Designing a minibinder against an antibiotic biosynthesis monooxygenase

The binder covered a helical stretch of the target's surface, together with a neighbouring loop and strand. The target was an antibiotic biosynthesis monooxygenase from Chloroflexota, and the binder an 80-residue minibinder. Every structure and binding outcome described here was computed, and none was measured.

Target sequence: MFVVCNRVSIHPDHAPQFEAMFMSRAHKVDQMPGFVSFQLLKPMKASDGYVVMVTWESKEHYHAWLKSESFHQGHSRTGSLPEGTMTSPQTIELYELLEHTRAEVS

Starting binder sequence: SEEEDEYIPISQKDFERLMRRMERAFERDDMKGVEETFDRITRRLWAKLTIESEENMKRAADVYEEMMKKLKEKEAKKKQ

In the starting model, the binder's second helix lay against target H63, L66, F71, I92 and L94, while its third helix faced target residues including K67, E69 and H72. Each mutant was compared with the parent sequence, meaning the best design up to that point. All changes were made in the binder.

Mutant 1. With E to Q at position 35, F to Y at position 38 and K to V at position 72, predicted affinity fell. In the parent sequence, E35 had grazed target K59 and F38 had rested on target H63, both from the second helix, while K72 in the third had formed a salt bridge with target E60. Removing the charges may have cost some attraction, but the mutant could not be placed reliably on the target, so its contacts were unknown.

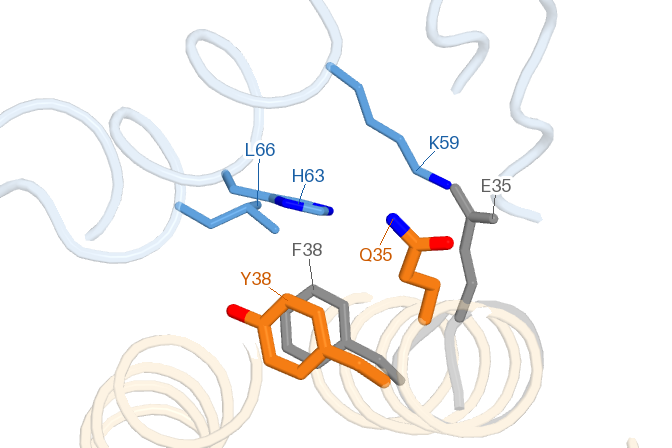
F to Y at position 38 and E to Q at position 35 are shown near target K59, H63 and L66, with old side chains gray, new ones orange and target residues blue. Throughout, dashed lines are the polar contacts of just the one model drawn; a bond that most other predictions lack is treated as absent in the text.

Mutant 2. Changing D to F at position 39 and K to T at position 58 sent computed binding sharply down. D39 had touched target L94, and K58, in the third helix, had lain along target K67 while pairing with target E69. Threonine lacked both the reach and the charge for that pairing. No dependable bound structure emerged to show which change mattered.

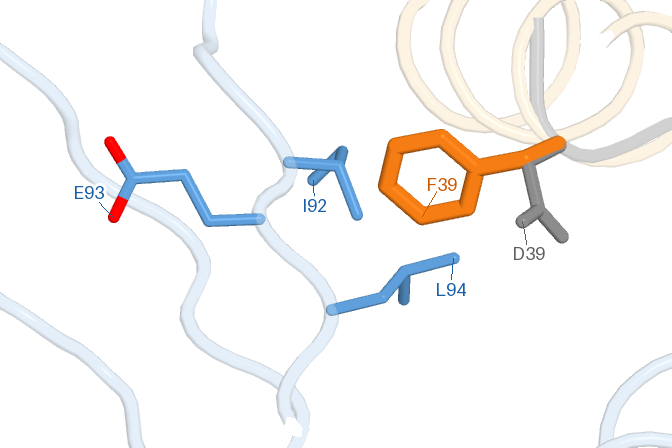
D to F at position 39 is overlaid on the earlier pose beside target I92, E93 and L94.

Mutant 3. The changes were D to E at position 62 and E to Q at position 65, and predicted affinity fell steeply. Both original acids had formed salt bridges from the third helix to target K67. Lengthening one and neutralizing the other plausibly disturbed that arrangement, although the mutant's placement was too uncertain to tell.

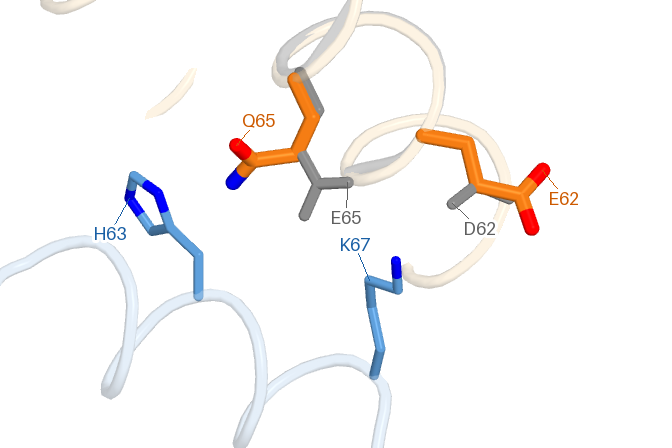
E to Q at position 65 and D to E at position 62 are overlaid on the earlier pose near target H63 and K67.

Mutant 4. With Y to H at position 7 and A to F at position 61, computed binding went up. Loop residue Y7 had only brushed target P89 and Q90, whereas H7 sat against P89 and hydrogen-bonded to target T91. In the third helix, A61 had reached only target K67, but F61 spread across H63, L66 and K67, probably filling space that alanine had left open. Either change could have outweighed the accompanying loss of binder K58's salt bridge to target E69. This became the parent sequence.

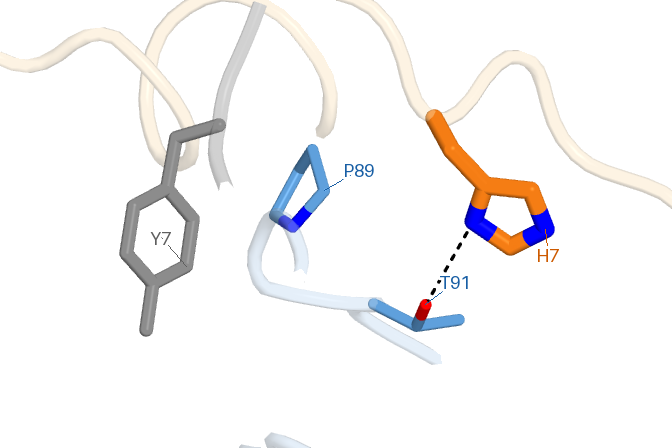
Y to H at position 7 is shown beside target P89 and T91, with the old binder overlaid on the new pose.

Mutant 5. Changing F to Y at position 38, D to Q at position 39 and E to L at position 65 lowered predicted affinity greatly. In the new parent sequence, D39 paired with target K59 and E65 with target K67. Neither replacement could form a salt bridge, and Y38 added a hydroxyl where F38 had met target H63. Lost charge pairing was a likely cause, but there was no trustworthy pose to inspect.

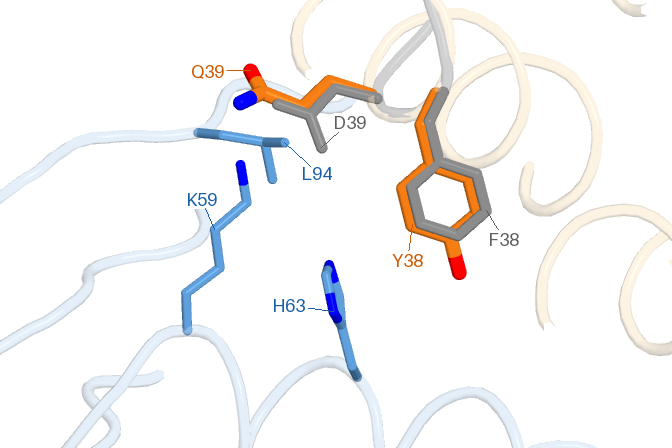
D to Q at position 39 and F to Y at position 38 are overlaid on the earlier pose near target K59, H63 and L94.

Mutant 6. This mutant carried F to P at position 38, D to W at position 39 and F to M at position 61, and computed binding went far down. Proline tends to break helices, tryptophan could not replace D39's pairing with target K59, and methionine removed the ring lying over target H63, L66 and K67. Any of these could have contributed, and the model settled on no clear binding arrangement.

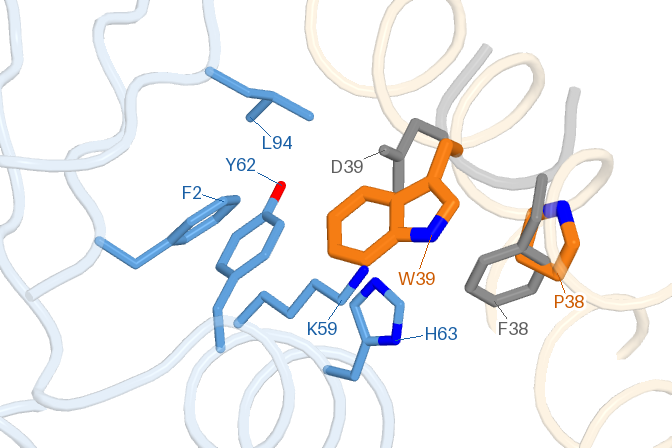
D to W at position 39 and F to P at position 38 are shown with target F2, K59, Y62, H63 and L94.

Mutant 7. After R to D at position 43 and E to K at position 65, predicted affinity fell a long way. From the second helix, R43 had lain over target I92 and L94 and hydrogen-bonded to the I92 backbone. The binder now shifted: D43 bonded to target H63, K65 paired with target E69 instead of K67, and binder D39 left K59 for K67. The reversed charges found new partners, but apparently in a poorer position.

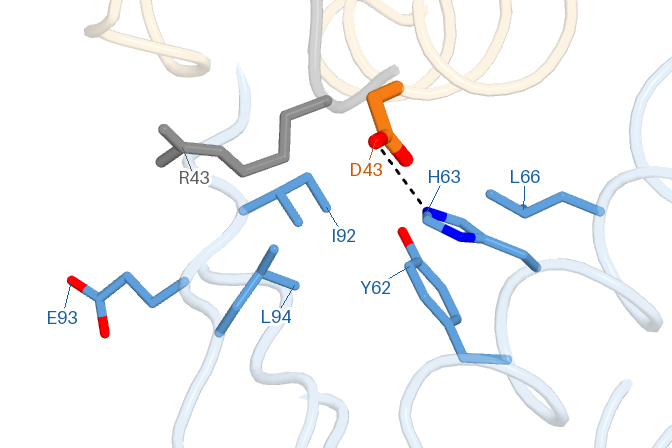
R to D at position 43 is shown with target Y62, H63, L66, I92, E93 and L94.

Mutant 8. With H to N at position 7, E to Y at position 54 and E to Q at position 65, computed binding went down. N7 lost histidine's hold on target P89 and T91, and Q65 merely skimmed target K67. Y54, in the third helix, touched target H72 as glutamate had, though binder M57 no longer did. The lost hydrogen bond and salt bridge were plausible causes.

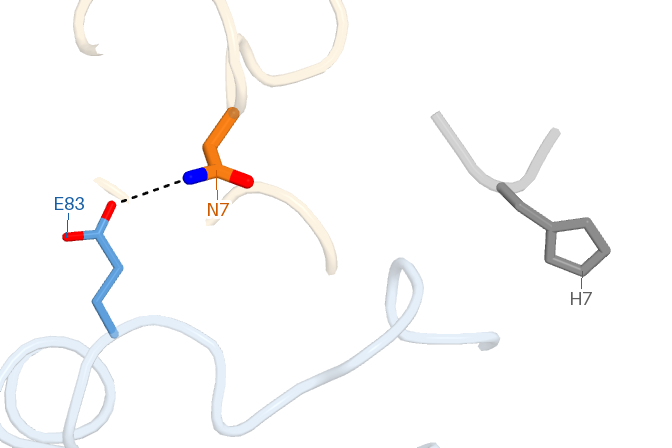
H to N at position 7 is shown with target E83, the old binder overlaid on the new pose.

Mutant 9. Changing D to E at position 5 and R to W at position 43 produced a large fall in predicted affinity. Loop position 5 had no lasting target contact in either form, which made position 43 the likelier cause. W43 still touched target I92, but lost the bond to its backbone and the contact with L94. A rigid ring seemed a poor substitute for arginine's flexible chain and charged tip.

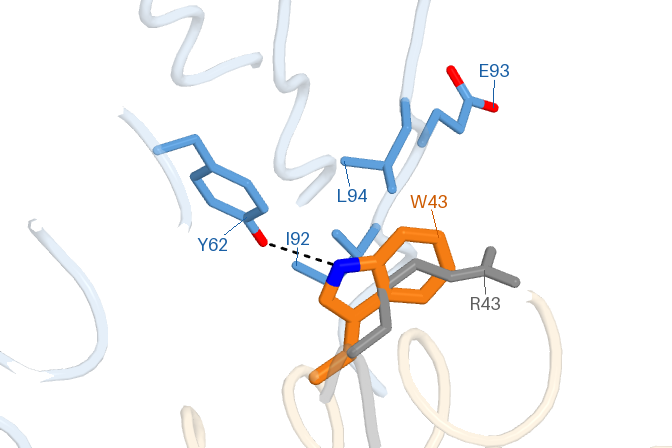
R to W at position 43 is shown with target Y62, I92, E93 and L94.

Mutant 10. The changes were D to E at position 39, R to Q at position 43 and E to Y at position 65, and computed binding dropped sharply. Q43 preserved arginine's contacts with target I92 and L94. E39 kept its charge but traded the salt bridge to target K59 for a hydrogen bond to H63, and Y65 offered target K67 only a hydrogen bond. These bonds apparently did not make up for the lost charge pairs.

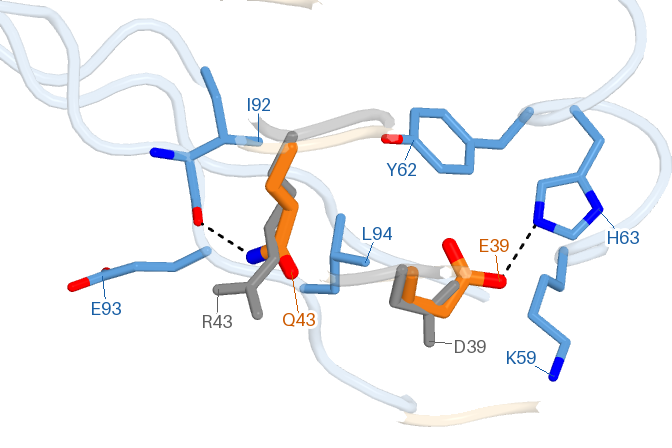
D to E at position 39 and R to Q at position 43 are shown with target K59, Y62, H63, I92, E93 and L94.

Mutant 11. With F to Y at position 61 and E to Y at position 65, predicted affinity fell heavily. Y61 added a polar hydroxyl to the ring that had covered target H63, L66 and K67, and Y65 removed the acid paired with K67. Either might have been costly, and the complex was too uncertain to distinguish them.

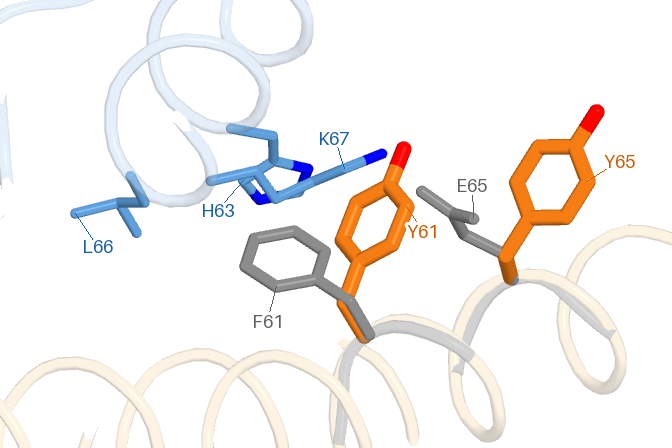
F to Y at position 61 and E to Y at position 65 are overlaid on the earlier pose near target H63, L66 and K67.

Mutant 12. Changing D to Q at position 14, F to L at position 38 and K to R at position 72 raised predicted affinity. Position 14, in the first helix, and position 72 had no persistent target contact before or after. L38 touched target H63 more lightly than F38 had, and binder R43 lost its bond to the target I92 backbone. The contacts did not explain the gain. This mutant was kept as the parent sequence.

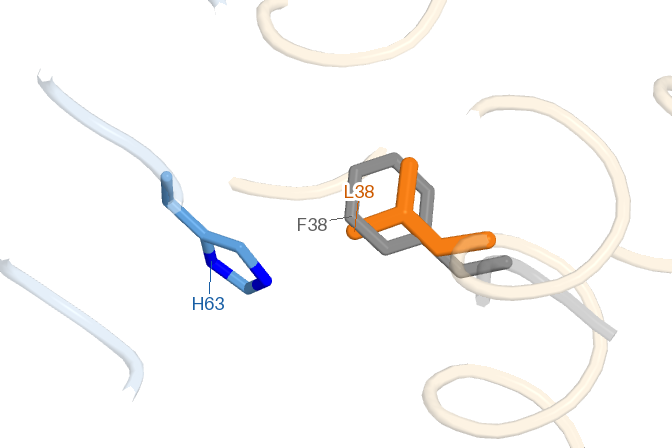
F to L at position 38 is shown beside target H63.

Mutant 13. With F to H at position 61 and Y to K at position 64, computed binding went down severely. H61 put a smaller, polar ring where phenylalanine had covered target H63, L66 and K67. K64 replaced a ring resting on H63 with a positive charge, on a helix facing target K67. Weaker hydrophobic contact or repulsion was conceivable, but no reliable pose was obtained.

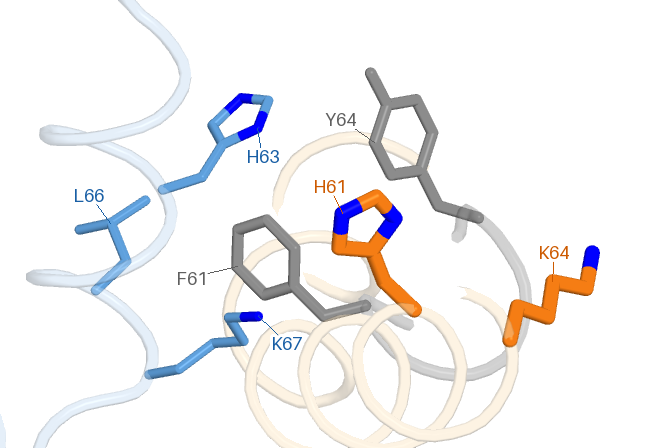
F to H at position 61 and Y to K at position 64 are overlaid on the earlier pose near target H63, L66 and K67.

Mutant 14. The changes were L to Y at position 49 and E to K at position 54, and predicted affinity rose. In the loop between the second and third helices, Y49 kept leucine's contacts with target F71 and H75, and also lay against and hydrogen-bonded to H72. K54 still touched H72 and gained a salt bridge with target E69, which the starting design had approached with a like charge. Both looked like better chemical matches, though their effects were not separated. Both were carried into the parent sequence.

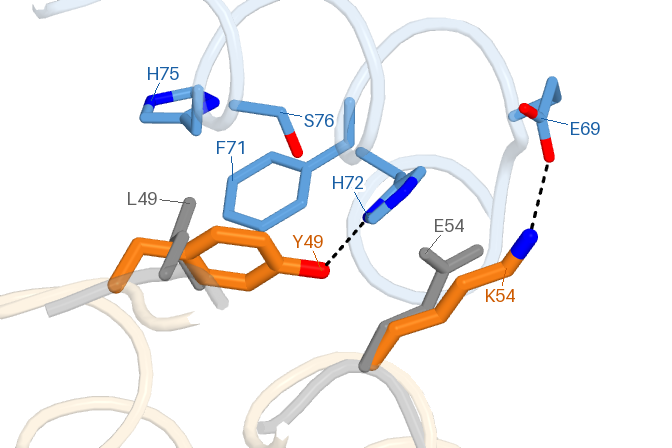
L to Y at position 49 and E to K at position 54 are shown with target E69, F71, H72, H75 and S76.

Mutant 15. After T to M at position 42, W to L at position 46 and K to R at position 69, computed binding went up. In the second helix, M42 met target L66 as threonine had, but with a longer, more hydrophobic side chain. L46 gave up tryptophan's contacts with target V4, Y62, W65 and H75, kept F71 and I92, and made a backbone hydrogen bond with Q90. Position 69 stayed clear of the target. Binder I8 gained target P89, and binder M57 gained F71 and H72, so the smaller residue may have let its neighbours settle closer. This became the parent sequence.

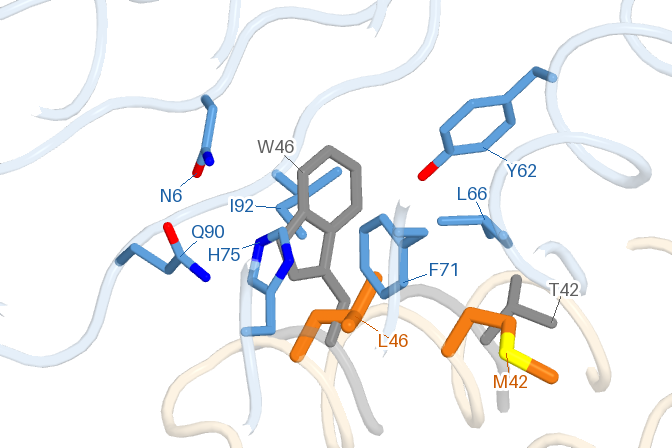
W to L at position 46 and T to M at position 42 are shown with target N6, Y62, L66, F71, H75, Q90 and I92.

Mutant 16. With L to Q at position 38 and Y to F at position 49, predicted affinity fell substantially. Q38 lost leucine's faint contact with target H63. F49 lay against target F71, H72 and H75 but had no hydroxyl to bond to H72, and binder M57 also lost touch with H72. This suggested that the hydroxyl mattered, although the polar change at position 38 may have shared responsibility.

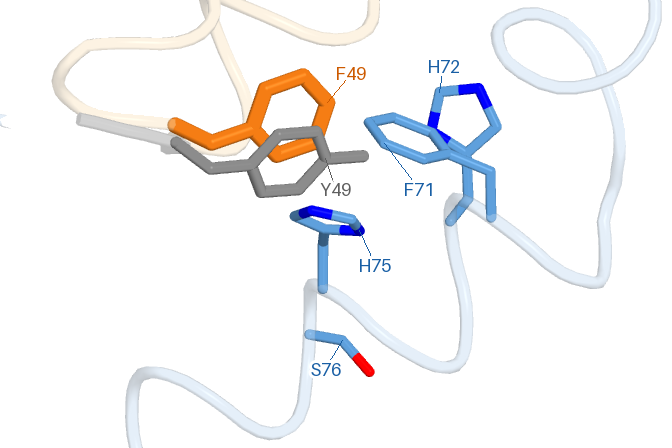
Y to F at position 49 is shown with target F71, H72, H75 and S76.

The best design overall was mutant 15, which also carried the changes from mutants 4, 12 and 14. Its computed binding was far above that of the start, and its interface was predicted with confidence.

Final binder sequence: SEEEDEHIPISQKQFERLMRRMERAFERDDMKGVEETLDRIMRRLLAKYTIESKENMKRAFDVYEEMMRKLREKEAKKKQ

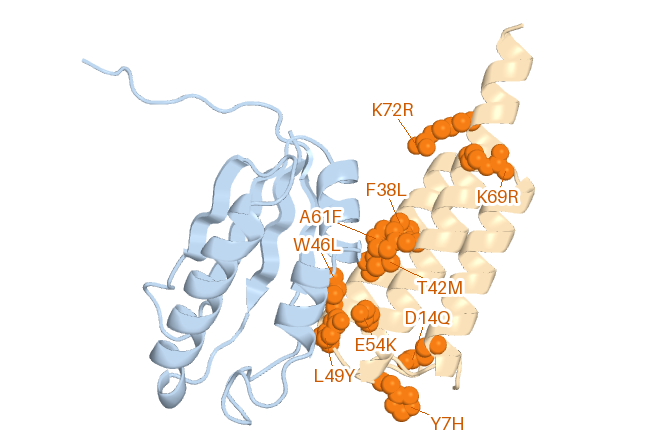
The final complex is shown with the target pale blue, the binder pale orange and the side chains that differ from the start as orange spheres.

The predictions favored a hydrophobic centre, with binder M42, L46, M57 and F61 covering target L66, F71, I92 and their neighbours. Leucine was enough at position 46, while mutants replacing F61 with M, Y or H all lost predicted affinity. At the edges, the models favored acids at binder positions 35, 39 and 65 facing target K59 and K67, lysine at 54 facing E69, arginine at 43 over I92, and a tyrosine at 49 able to hydrogen-bond to H72. Binder Y64 against target H63, I8 against P89 and backbone bonds from L46 and A47 to Q90 completed the interface.

The predictions argued against replacing D39, R43 or E65, making position 61 more polar, or putting proline or a polar side chain at position 38. Because every mutant combined changes, these preferences remained inferences and not the isolated effects of single residues.